The target is a thioredoxin family protein from a Thermoplasmata archaeon.

Target sequence: MEKWGAEAFQGNRLDRPGDWGICFLADWCPFCRAYVRVFKKLDGAAPFPLAIADVTDLDSPLWDSFHIDVVPTLVAFRDGKAIWRKDGERMVGLTARDLDELRKALAR

Starting nanobody, numbered sequentially along the chain: QVQLVESGGGLVQAGGSLRLSCAASGRTISTYAMGWFRQAPGKERDIVAAISSNGRLTYYADSVKGRFTISRDNAKNTVYLQMNSLKPEDTAVYYCNALGRRYGRDGSDISWGQGTQVTVSS

The predicted pose of the binder on its target:
Amino acid sequence: MEKWGAEAFQGNRLDRPGDWGICFLADWCPFCRAYVRVFKKLDGAAPFPLAIADVTDLDSPLWDSFHIDVVPTLVAFRDGKAIWRKDGERMVGLTARDLDELRKALAR
Amino acid sequence: QVQLVESGGGLVQAGGSLRLSCAASGRTISTYAMGWFRQAPGKERDIVAAISSNGRLTYYADSVKGRFTISRDNAKNTVYLQMNSLKPEDTAVYYCNALGRRYGRDGSDISWGQGTQVTVSS
Repeated sequence: MEKWGAEAFQGNRLDRPGDWGICFLADWCPFCRAYVRVFKKLDGAAPFPLAIADVTDLDSPLWDSFHIDVVPTLVAFRDGKAIWRKDGERMVGLTARDLDELRKALAR
Repeated sequence: QVQLVESGGGLVQAGGSLRLSCAASGRTISTYAMGWFRQAPGKERDIVAAISSNGRLTYYADSVKGRFTISRDNAKNTVYLQMNSLKPEDTAVYYCNALGRRYGRDGSDISWGQGTQVTVSS
């Protein structure tokens, strides 16, 4: 599973065509460390590629470009446009159910 | 090499306040996003608060939000943690460090300092 920085994006757009499931993660975040295992299990099982957007550095422009308040954050991209998003919930983060919703969003 | 020295810890009663300092020597930390971490006995080292290099963005763990304030003074090469309304569960050794692998293109990591002990009694 690839791990990308801000160079993979232009503003709030992914600089790649097609469908992508992307999870914004920071290494220092406990919920992110737990969720990466769940997210990686979907890799190869989903009908679209997955990637990690690394926001460990608070200086990353991705914090502003995507108005990230909470990590982890899960986003579905279609031809560069974010078409669905789920922010992690306080005290919970993200769950496997959120991956199911991502899959449904990109099935349309 | 960067040397990080945490200070300002101590014994304080619940409801009290402390201000921690993280001073860096050897290399400026003004270009790094920085974080405060804490580790209680038998637990992992966990993020408490983080601040971007220019101070514009901050992050707080849910357990400290509204009680702790991270700040920095880049002219003094120092990061601070103001800790108010302290609780016994805040008892830990507190550490600072840079965030992310972008802290050096030469591949060096910044070593953890000794930390500063915070003990909150009821």

Every structure and outcome here comes from computational prediction, and none has been measured in an experiment.

Step 1. What does Ser52Gln/Arg56Leu, in the nanobody's CDR2, do to the starting design?

Result: The pair is predicted to be strongly deleterious. In the starting design, Ser52 rests against target Leu58 and Arg56 forms a salt bridge with target Asp64. Leucine cannot pair with an acid, and glutamine needs more room than serine, so either could be responsible. The variant has no reliable docked structure, and the starting design remains the working design.

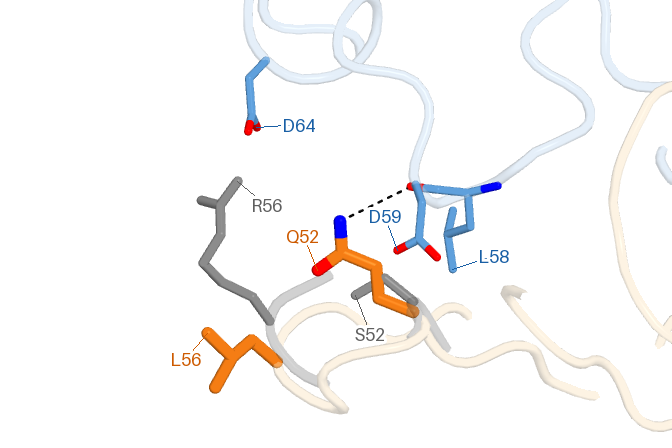
Ser52Gln/Arg56Leu near target Leu58, Asp59 and Asp64, with old side chains in gray, new ones in orange and target residues in blue. Each close-up shows one of several predicted models, with close polar atoms joined by dashes; the text goes by what most predictions agree on, which may be fewer bonds.

Step 2. How does Asn54Tyr/Arg56Lys, in the same loop, fare?

Result: It underperforms badly in silico and is dropped. Binder Asn54 only grazes target Asp59, and tyrosine adds a large ring there. Lysine keeps the charge that Arg56 offers target Asp64, but with shorter reach and fewer hydrogen-bond donors. With the variant's placement uncertain, the two effects cannot be separated.

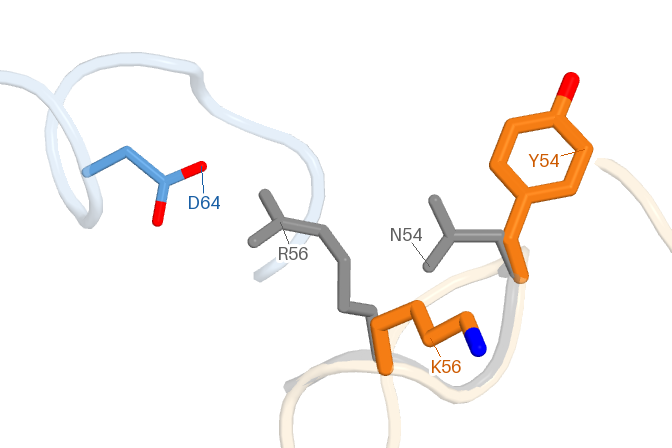
Asn54Tyr/Arg56Lys overlaid on the earlier pose, with target Asp64.

Step 3. What follows from Ser53Trp alone, also in CDR2?

Result: The nanobody is predicted to bind far worse, so Ser53 stays. This serine holds target Asp59 through two hydrogen bonds, one involving backbone. Tryptophan removes the hydroxyl and adds a bulky ring, which probably spoils a close polar fit, although no dependable pose emerges to show it.

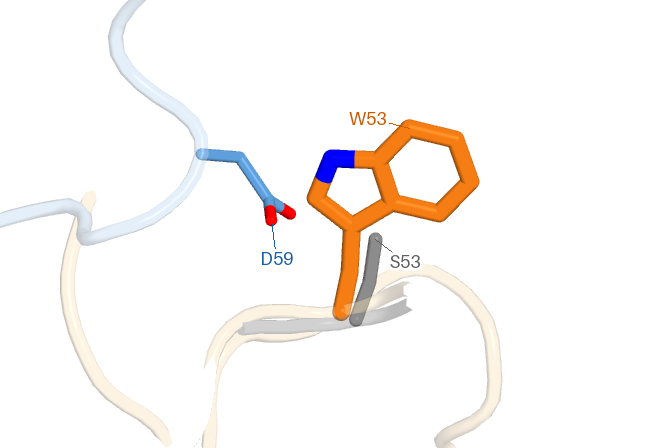
Ser53Trp overlaid on the earlier pose, with target Asp59.

Step 4. What happens with Tyr59Ile/Leu99Ala, spanning CDR2 and CDR3?

Result: The mutations are predicted to impair binding and are not kept. Binder Tyr59 and Leu99 both lie against target Trp28. The replacements are still hydrophobic but smaller, so they may cover less of its broad indole ring. The model cannot place this variant with certainty.

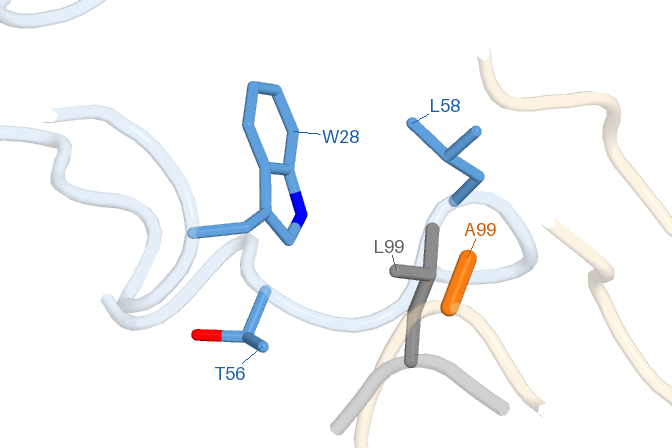
Leu99Ala with target Trp28, Thr56 and Leu58.

Step 5. How does the complex respond to Ala33His/Ala50Glu, in CDR1 and CDR2?

Result: It is predicted to be severely destabilized, and both alanines stay. Binder Ala33 sits against target Leu58, which Ala50 just brushes. No trustworthy pose is found. Histidine may crowd the leucine, while glutamate would bring negative charge toward a stretch that already carries target Asp57 and Asp59.

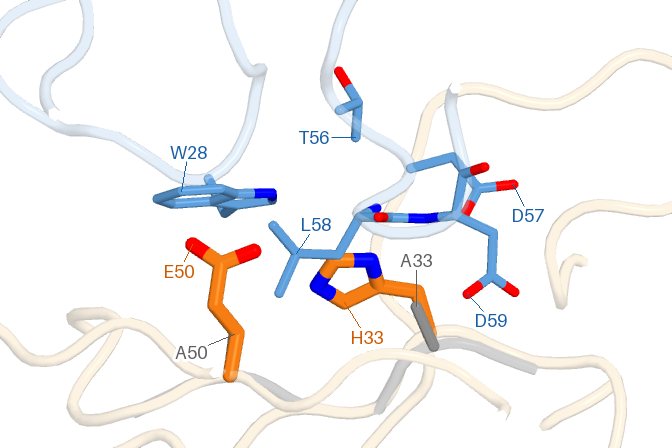
Ala33His/Ala50Glu overlaid on the earlier pose, with target Trp28 and the stretch from Thr56 to Asp59.

Step 6. What is the effect of Ala33Ser on its own?

Result: This mutation is predicted to be beneficial and joins the working design. Serine keeps alanine's contact with target Leu58 and adds hydrogen bonds to target Asp57 and the backbone of Leu58. The gain probably comes from a hydroxyl that reaches polar partners while taking up little extra space.

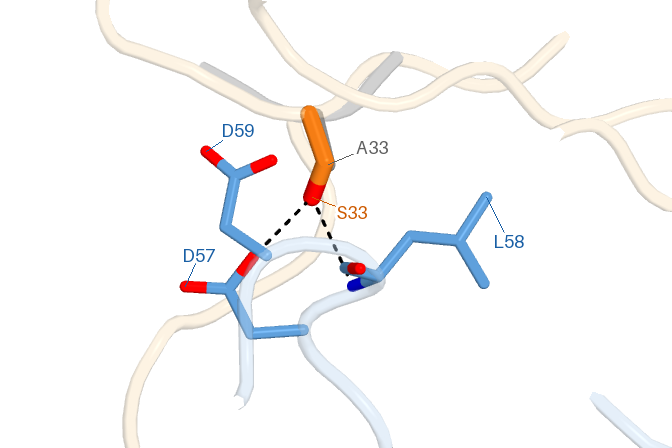
Ala33Ser with target Asp57, Leu58 and Asp59.

Step 7. How does Ser52Tyr/Leu99Met compare with the working design?

Result: It underperforms by a wide margin in silico and is set aside. Tyrosine may be too large for the spot where binder Ser52 meets target Leu58. Methionine trades the branched shape of Leu99 for a flexible chain beside target Trp28. The docking is too uncertain to tell which matters more.

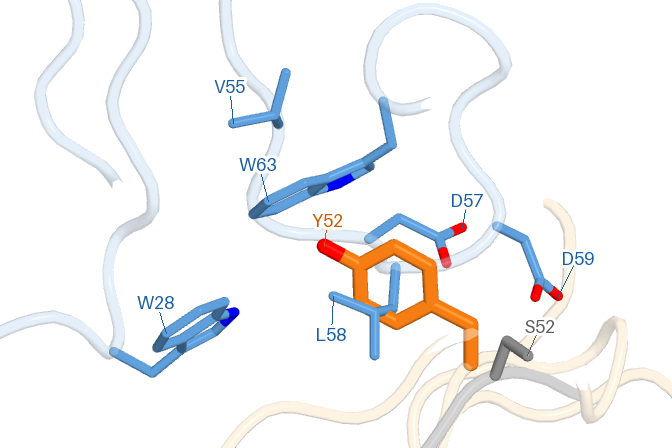
Ser52Tyr overlaid on the earlier pose, with target Trp28, Leu58, Asp59 and Trp63 among the residues drawn.

Step 8. What does Ser33Gln/Ile51Pro, in CDR1 and CDR2, do?

Result: Predicted binding is much worse, and the working design stands. Glutamine is polar but may overshoot target Asp57 and Leu58, the partners of binder Ser33. Ile51 makes only glancing contact with Leu58, yet proline removes a backbone hydrogen-bond donor and could distort the base of CDR2. No clear binding mode remains.

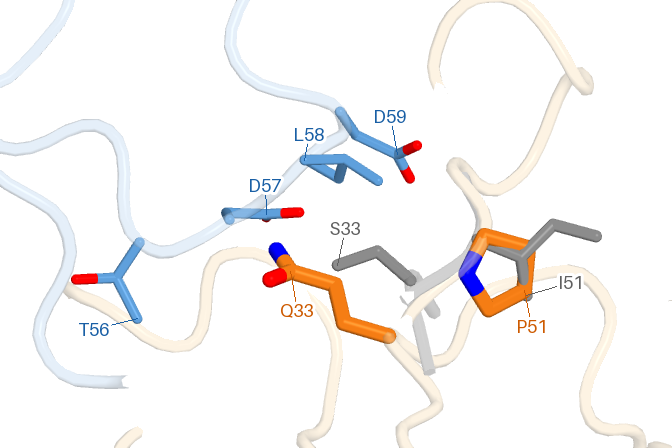
Ser33Gln/Ile51Pro overlaid on the earlier pose, with target Thr56, Asp57, Leu58 and Asp59.

Step 9. What comes of Ser33Arg/Tyr103His, in CDR1 and CDR3?

Result: The combination is predicted to be highly deleterious and is discarded. Arginine complements target Asp57 in charge, but may not fit where serine nestles against target Leu58. Binder Tyr103 has no consistent target contact at this stage and the variant has no reliable pose, so contacts cannot explain any part histidine plays.

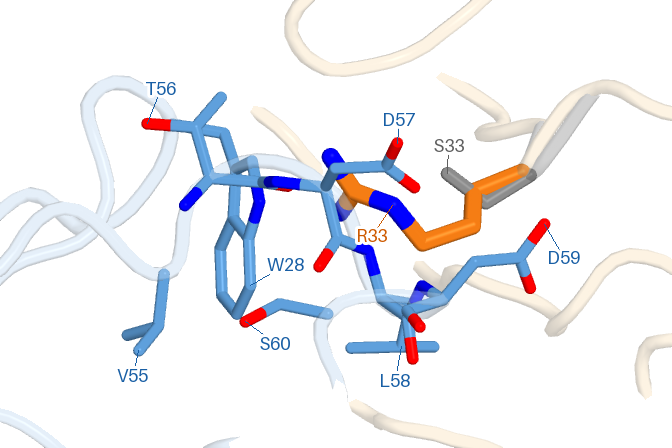
Ser33Arg overlaid on the earlier pose, with target Trp28 and the stretch from Val55 to Ser60.

Step 10. What about Ser52Ala alone?

Result: The change is predicted to be neutral, and the working design keeps Ser52. Alanine contacts target Leu58 just as serine does, so the hydroxyl appears dispensable. Small size may be what counts here, which would fit the glutamine and tyrosine variants, though each of those carried a second mutation.

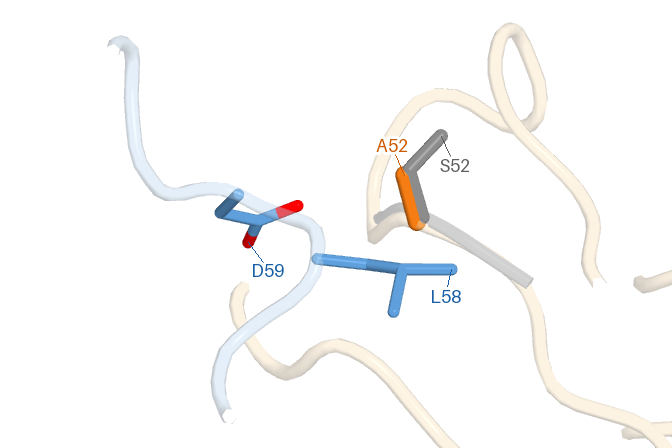
Ser52Ala with target Leu58 and Asp59.

Step 11. How does Ser33Asp/Ser52Asp fare?

Result: It is predicted to destabilize the complex greatly, so both serines stay. They lie against target Leu58, which is flanked by Asp57 and Asp59. Two more carboxylates would probably be repelled, and aspartate cannot normally donate the hydrogen bond that binder Ser33 gives target Asp57. The model settles on no convincing arrangement.

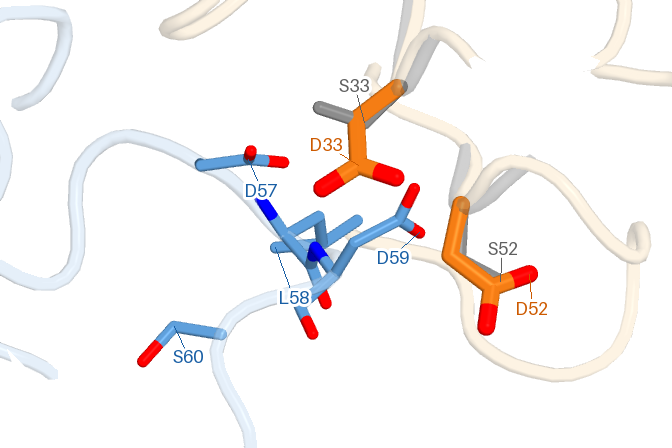
Ser33Asp/Ser52Asp overlaid on the earlier pose, with target Asp57, Leu58, Asp59 and Ser60.

Step 12. What is the outcome of Ser33Gly/Arg102Asn, in CDR1 and CDR3?

Result: The variant falls far short of the working design in silico and is dropped. Glycine lacks the side chain that bonds to target Asp57 and touches Leu58, and it may loosen the loop. Binder Arg102 has no lasting target contact to lose, but without a firm pose an indirect effect of asparagine cannot be excluded.

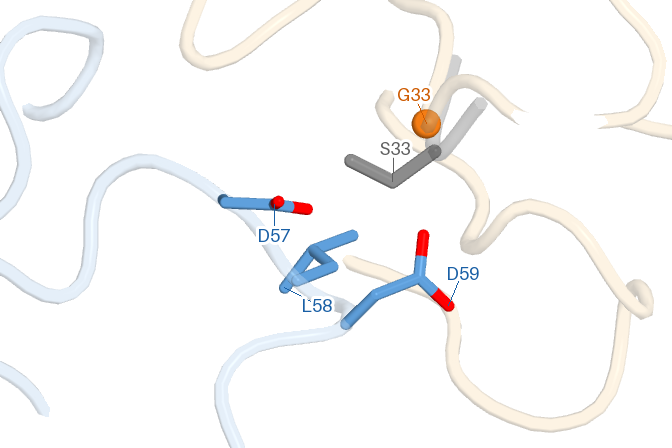
Ser33Gly with target Asp57, Leu58 and Asp59.

Step 13. How does Ser33Lys/Tyr59Gly affect the design?

Result: These mutations are predicted to impair binding severely, and neither is retained. Lysine puts a long chain where binder Ser33 fits against target Asp57 and Leu58. Glycine removes the ring that binder Tyr59 lays against target Trp28. Either could account for the loss, and the variant's position on the target is unresolved.

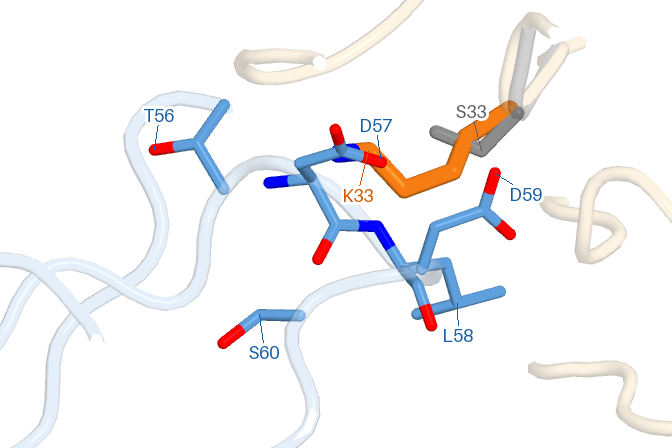
Ser33Lys overlaid on the earlier pose, with the target stretch from Thr56 to Ser60.

Step 14. What does Tyr59Phe/Leu99Tyr do?

Result: This variant is predicted to bind much worse and is not carried forward. Both binder positions border target Trp28. Phenylalanine keeps the ring at 59 but loses its hydroxyl, while tyrosine at 99 is longer and flatter than leucine. No credible pose is obtained, which suggests that aromatic character alone does not secure a fit around the tryptophan.

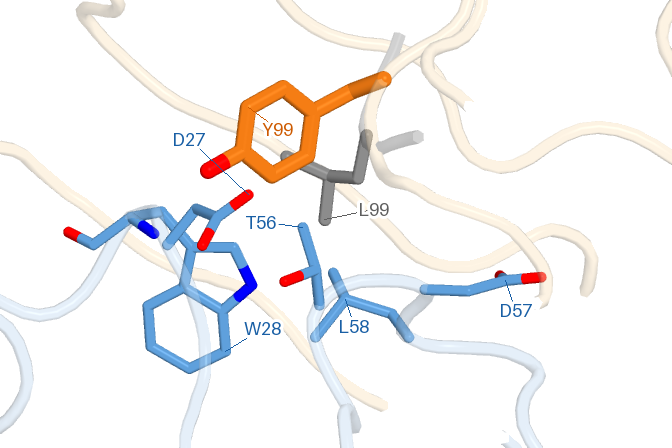
Leu99Tyr with target Asp27, Trp28, Thr56, Asp57 and Leu58.

Step 15. What is the effect of Ser53Val alone?

Result: A large deleterious effect is predicted, and Ser53 is retained. Valine is much smaller than tryptophan, yet it too leaves the docking uncertain. Neither can replace the hydroxyl's hydrogen bond to target Asp59, so that bond is probably important, although both are also bulkier than serine.

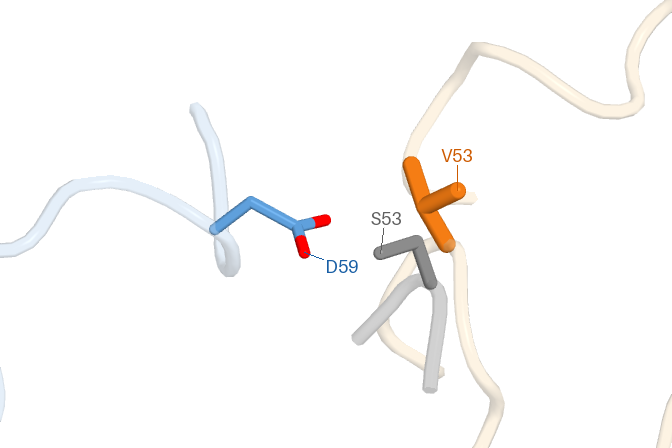
Ser53Val with target Asp59.

Step 16. How does Gly100Leu/Arg102Ala, within CDR3, compare?

Result: It outperforms the working design in silico, and both mutations are adopted. Binder Gly100 only skims target Thr56 and Asp57, whereas leucine rests against Asp57. Position 102 has no consistent contact before or after.

Elsewhere, binder Leu99 gains contact with target Leu58, and binder Tyr103 with target Trp28 and Thr56. Binder Ser33 loses its bond to the Leu58 backbone, and framework Asp46 loses a salt bridge with target Arg33. CDR3 seems to settle more fully onto the target, but neither mutation can be credited alone.

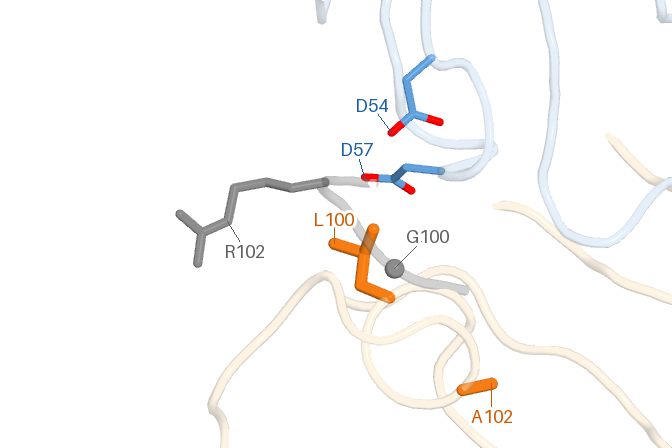
Gly100Leu/Arg102Ala with target Asp54 and Asp57.

Step 17. What happens with Leu100Asn/Arg105Lys, also in CDR3?

Result: The pair is predicted to weaken binding, so Leu100 and Arg105 stay. Asparagine only brushes target Thr56 and Asp57, giving up leucine's closer contact. Binder Arg105, despite lying near the positive target Lys3, forms salt bridges with target Asp27 and Asp54 and a hydrogen bond to Thr56. Lysine holds none of these steadily. Arginine's broad guanidinium group probably suits several partners at once, though both mutations may contribute.

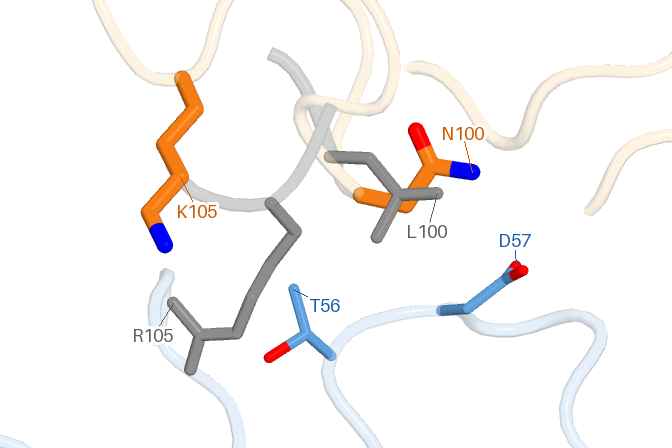
Leu100Asn/Arg105Lys with target Thr56 and Asp57, the earlier binder overlaid on the new pose.

Step 18. What does Gly55Ser/Leu57Arg, in CDR2, do?

Result: It is predicted to stabilize the complex, and both mutations enter the working design. Binder Leu57 lies against target Trp63. Arginine keeps that contact, adds one with target Leu58 and forms a salt bridge with target Asp64. Its long chain appears to suit a hydrophobic patch with an acid at the edge. Position 55 makes no regular contact as glycine or serine, but a contribution through loop shape remains possible.

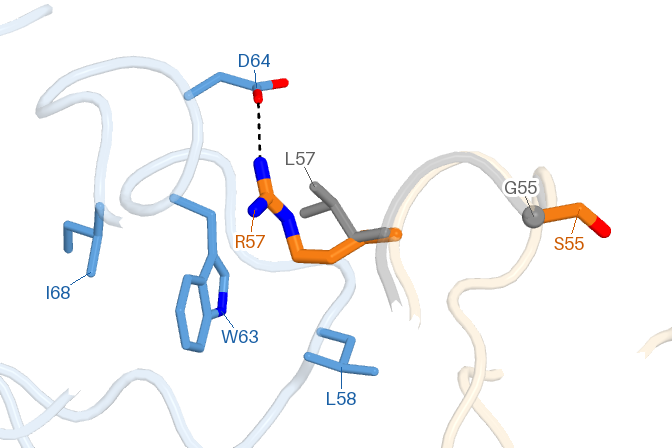
Gly55Ser/Leu57Arg with target Leu58, Trp63, Asp64 and Ile68.

The best design overall carries Ala33Ser/Gly55Ser/Leu57Arg/Gly100Leu/Arg102Ala. It is predicted to bind far better than the starting nanobody, with a confidently modelled interface.

Final sequence: QVQLVESGGGLVQAGGSLRLSCAASGRTISTYSMGWFRQAPGKERDIVAAISSNSRRTYYADSVKGRFTISRDNAKNTVYLQMNSLKPEDTAVYYCNALLRAYGRDGSDISWGQGTQVTVSS

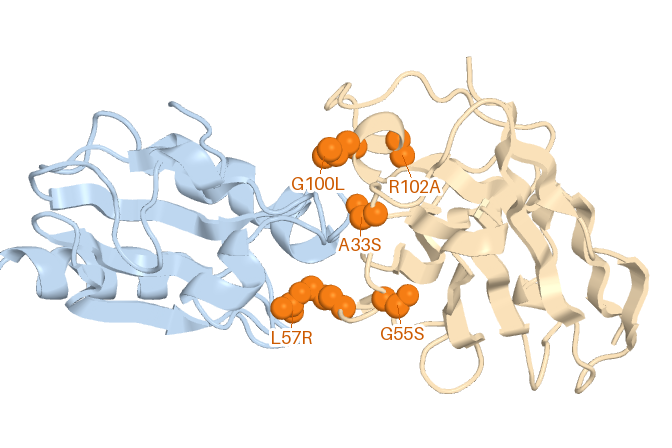
The whole final complex, with the target in pale blue, the binder in pale orange and side chains that differ from the start as orange spheres.

The predictions favor a binder that covers target Trp28 and Leu58 while supplying hydrogen bonds and positive charge to the surrounding aspartates. Binder Ile47, Tyr59, Leu99 and Tyr103 provide the hydrophobic surface for Trp28. Around target Asp57, Leu58 and Asp59, small side chains are preferred: serine at binder positions 33 and 53 for hydrogen bonding, and serine or alanine at 52. Leucine at binder position 100 adds contact with Asp57. Arginine suits binder position 57, where it spans target Leu58, Trp63 and Asp64, and position 105, where it engages target Asp27, Asp54 and Thr56.

The predictions disfavor replacing binder Ser53 with a hydrophobic residue. On the less certain evidence of paired mutations, they also argue against bulky or acidic side chains at binder positions 33 and 52, glycine at 33, reshaping Tyr59 and Leu99 beside the target's tryptophan, and treating lysine as an equivalent of Arg105.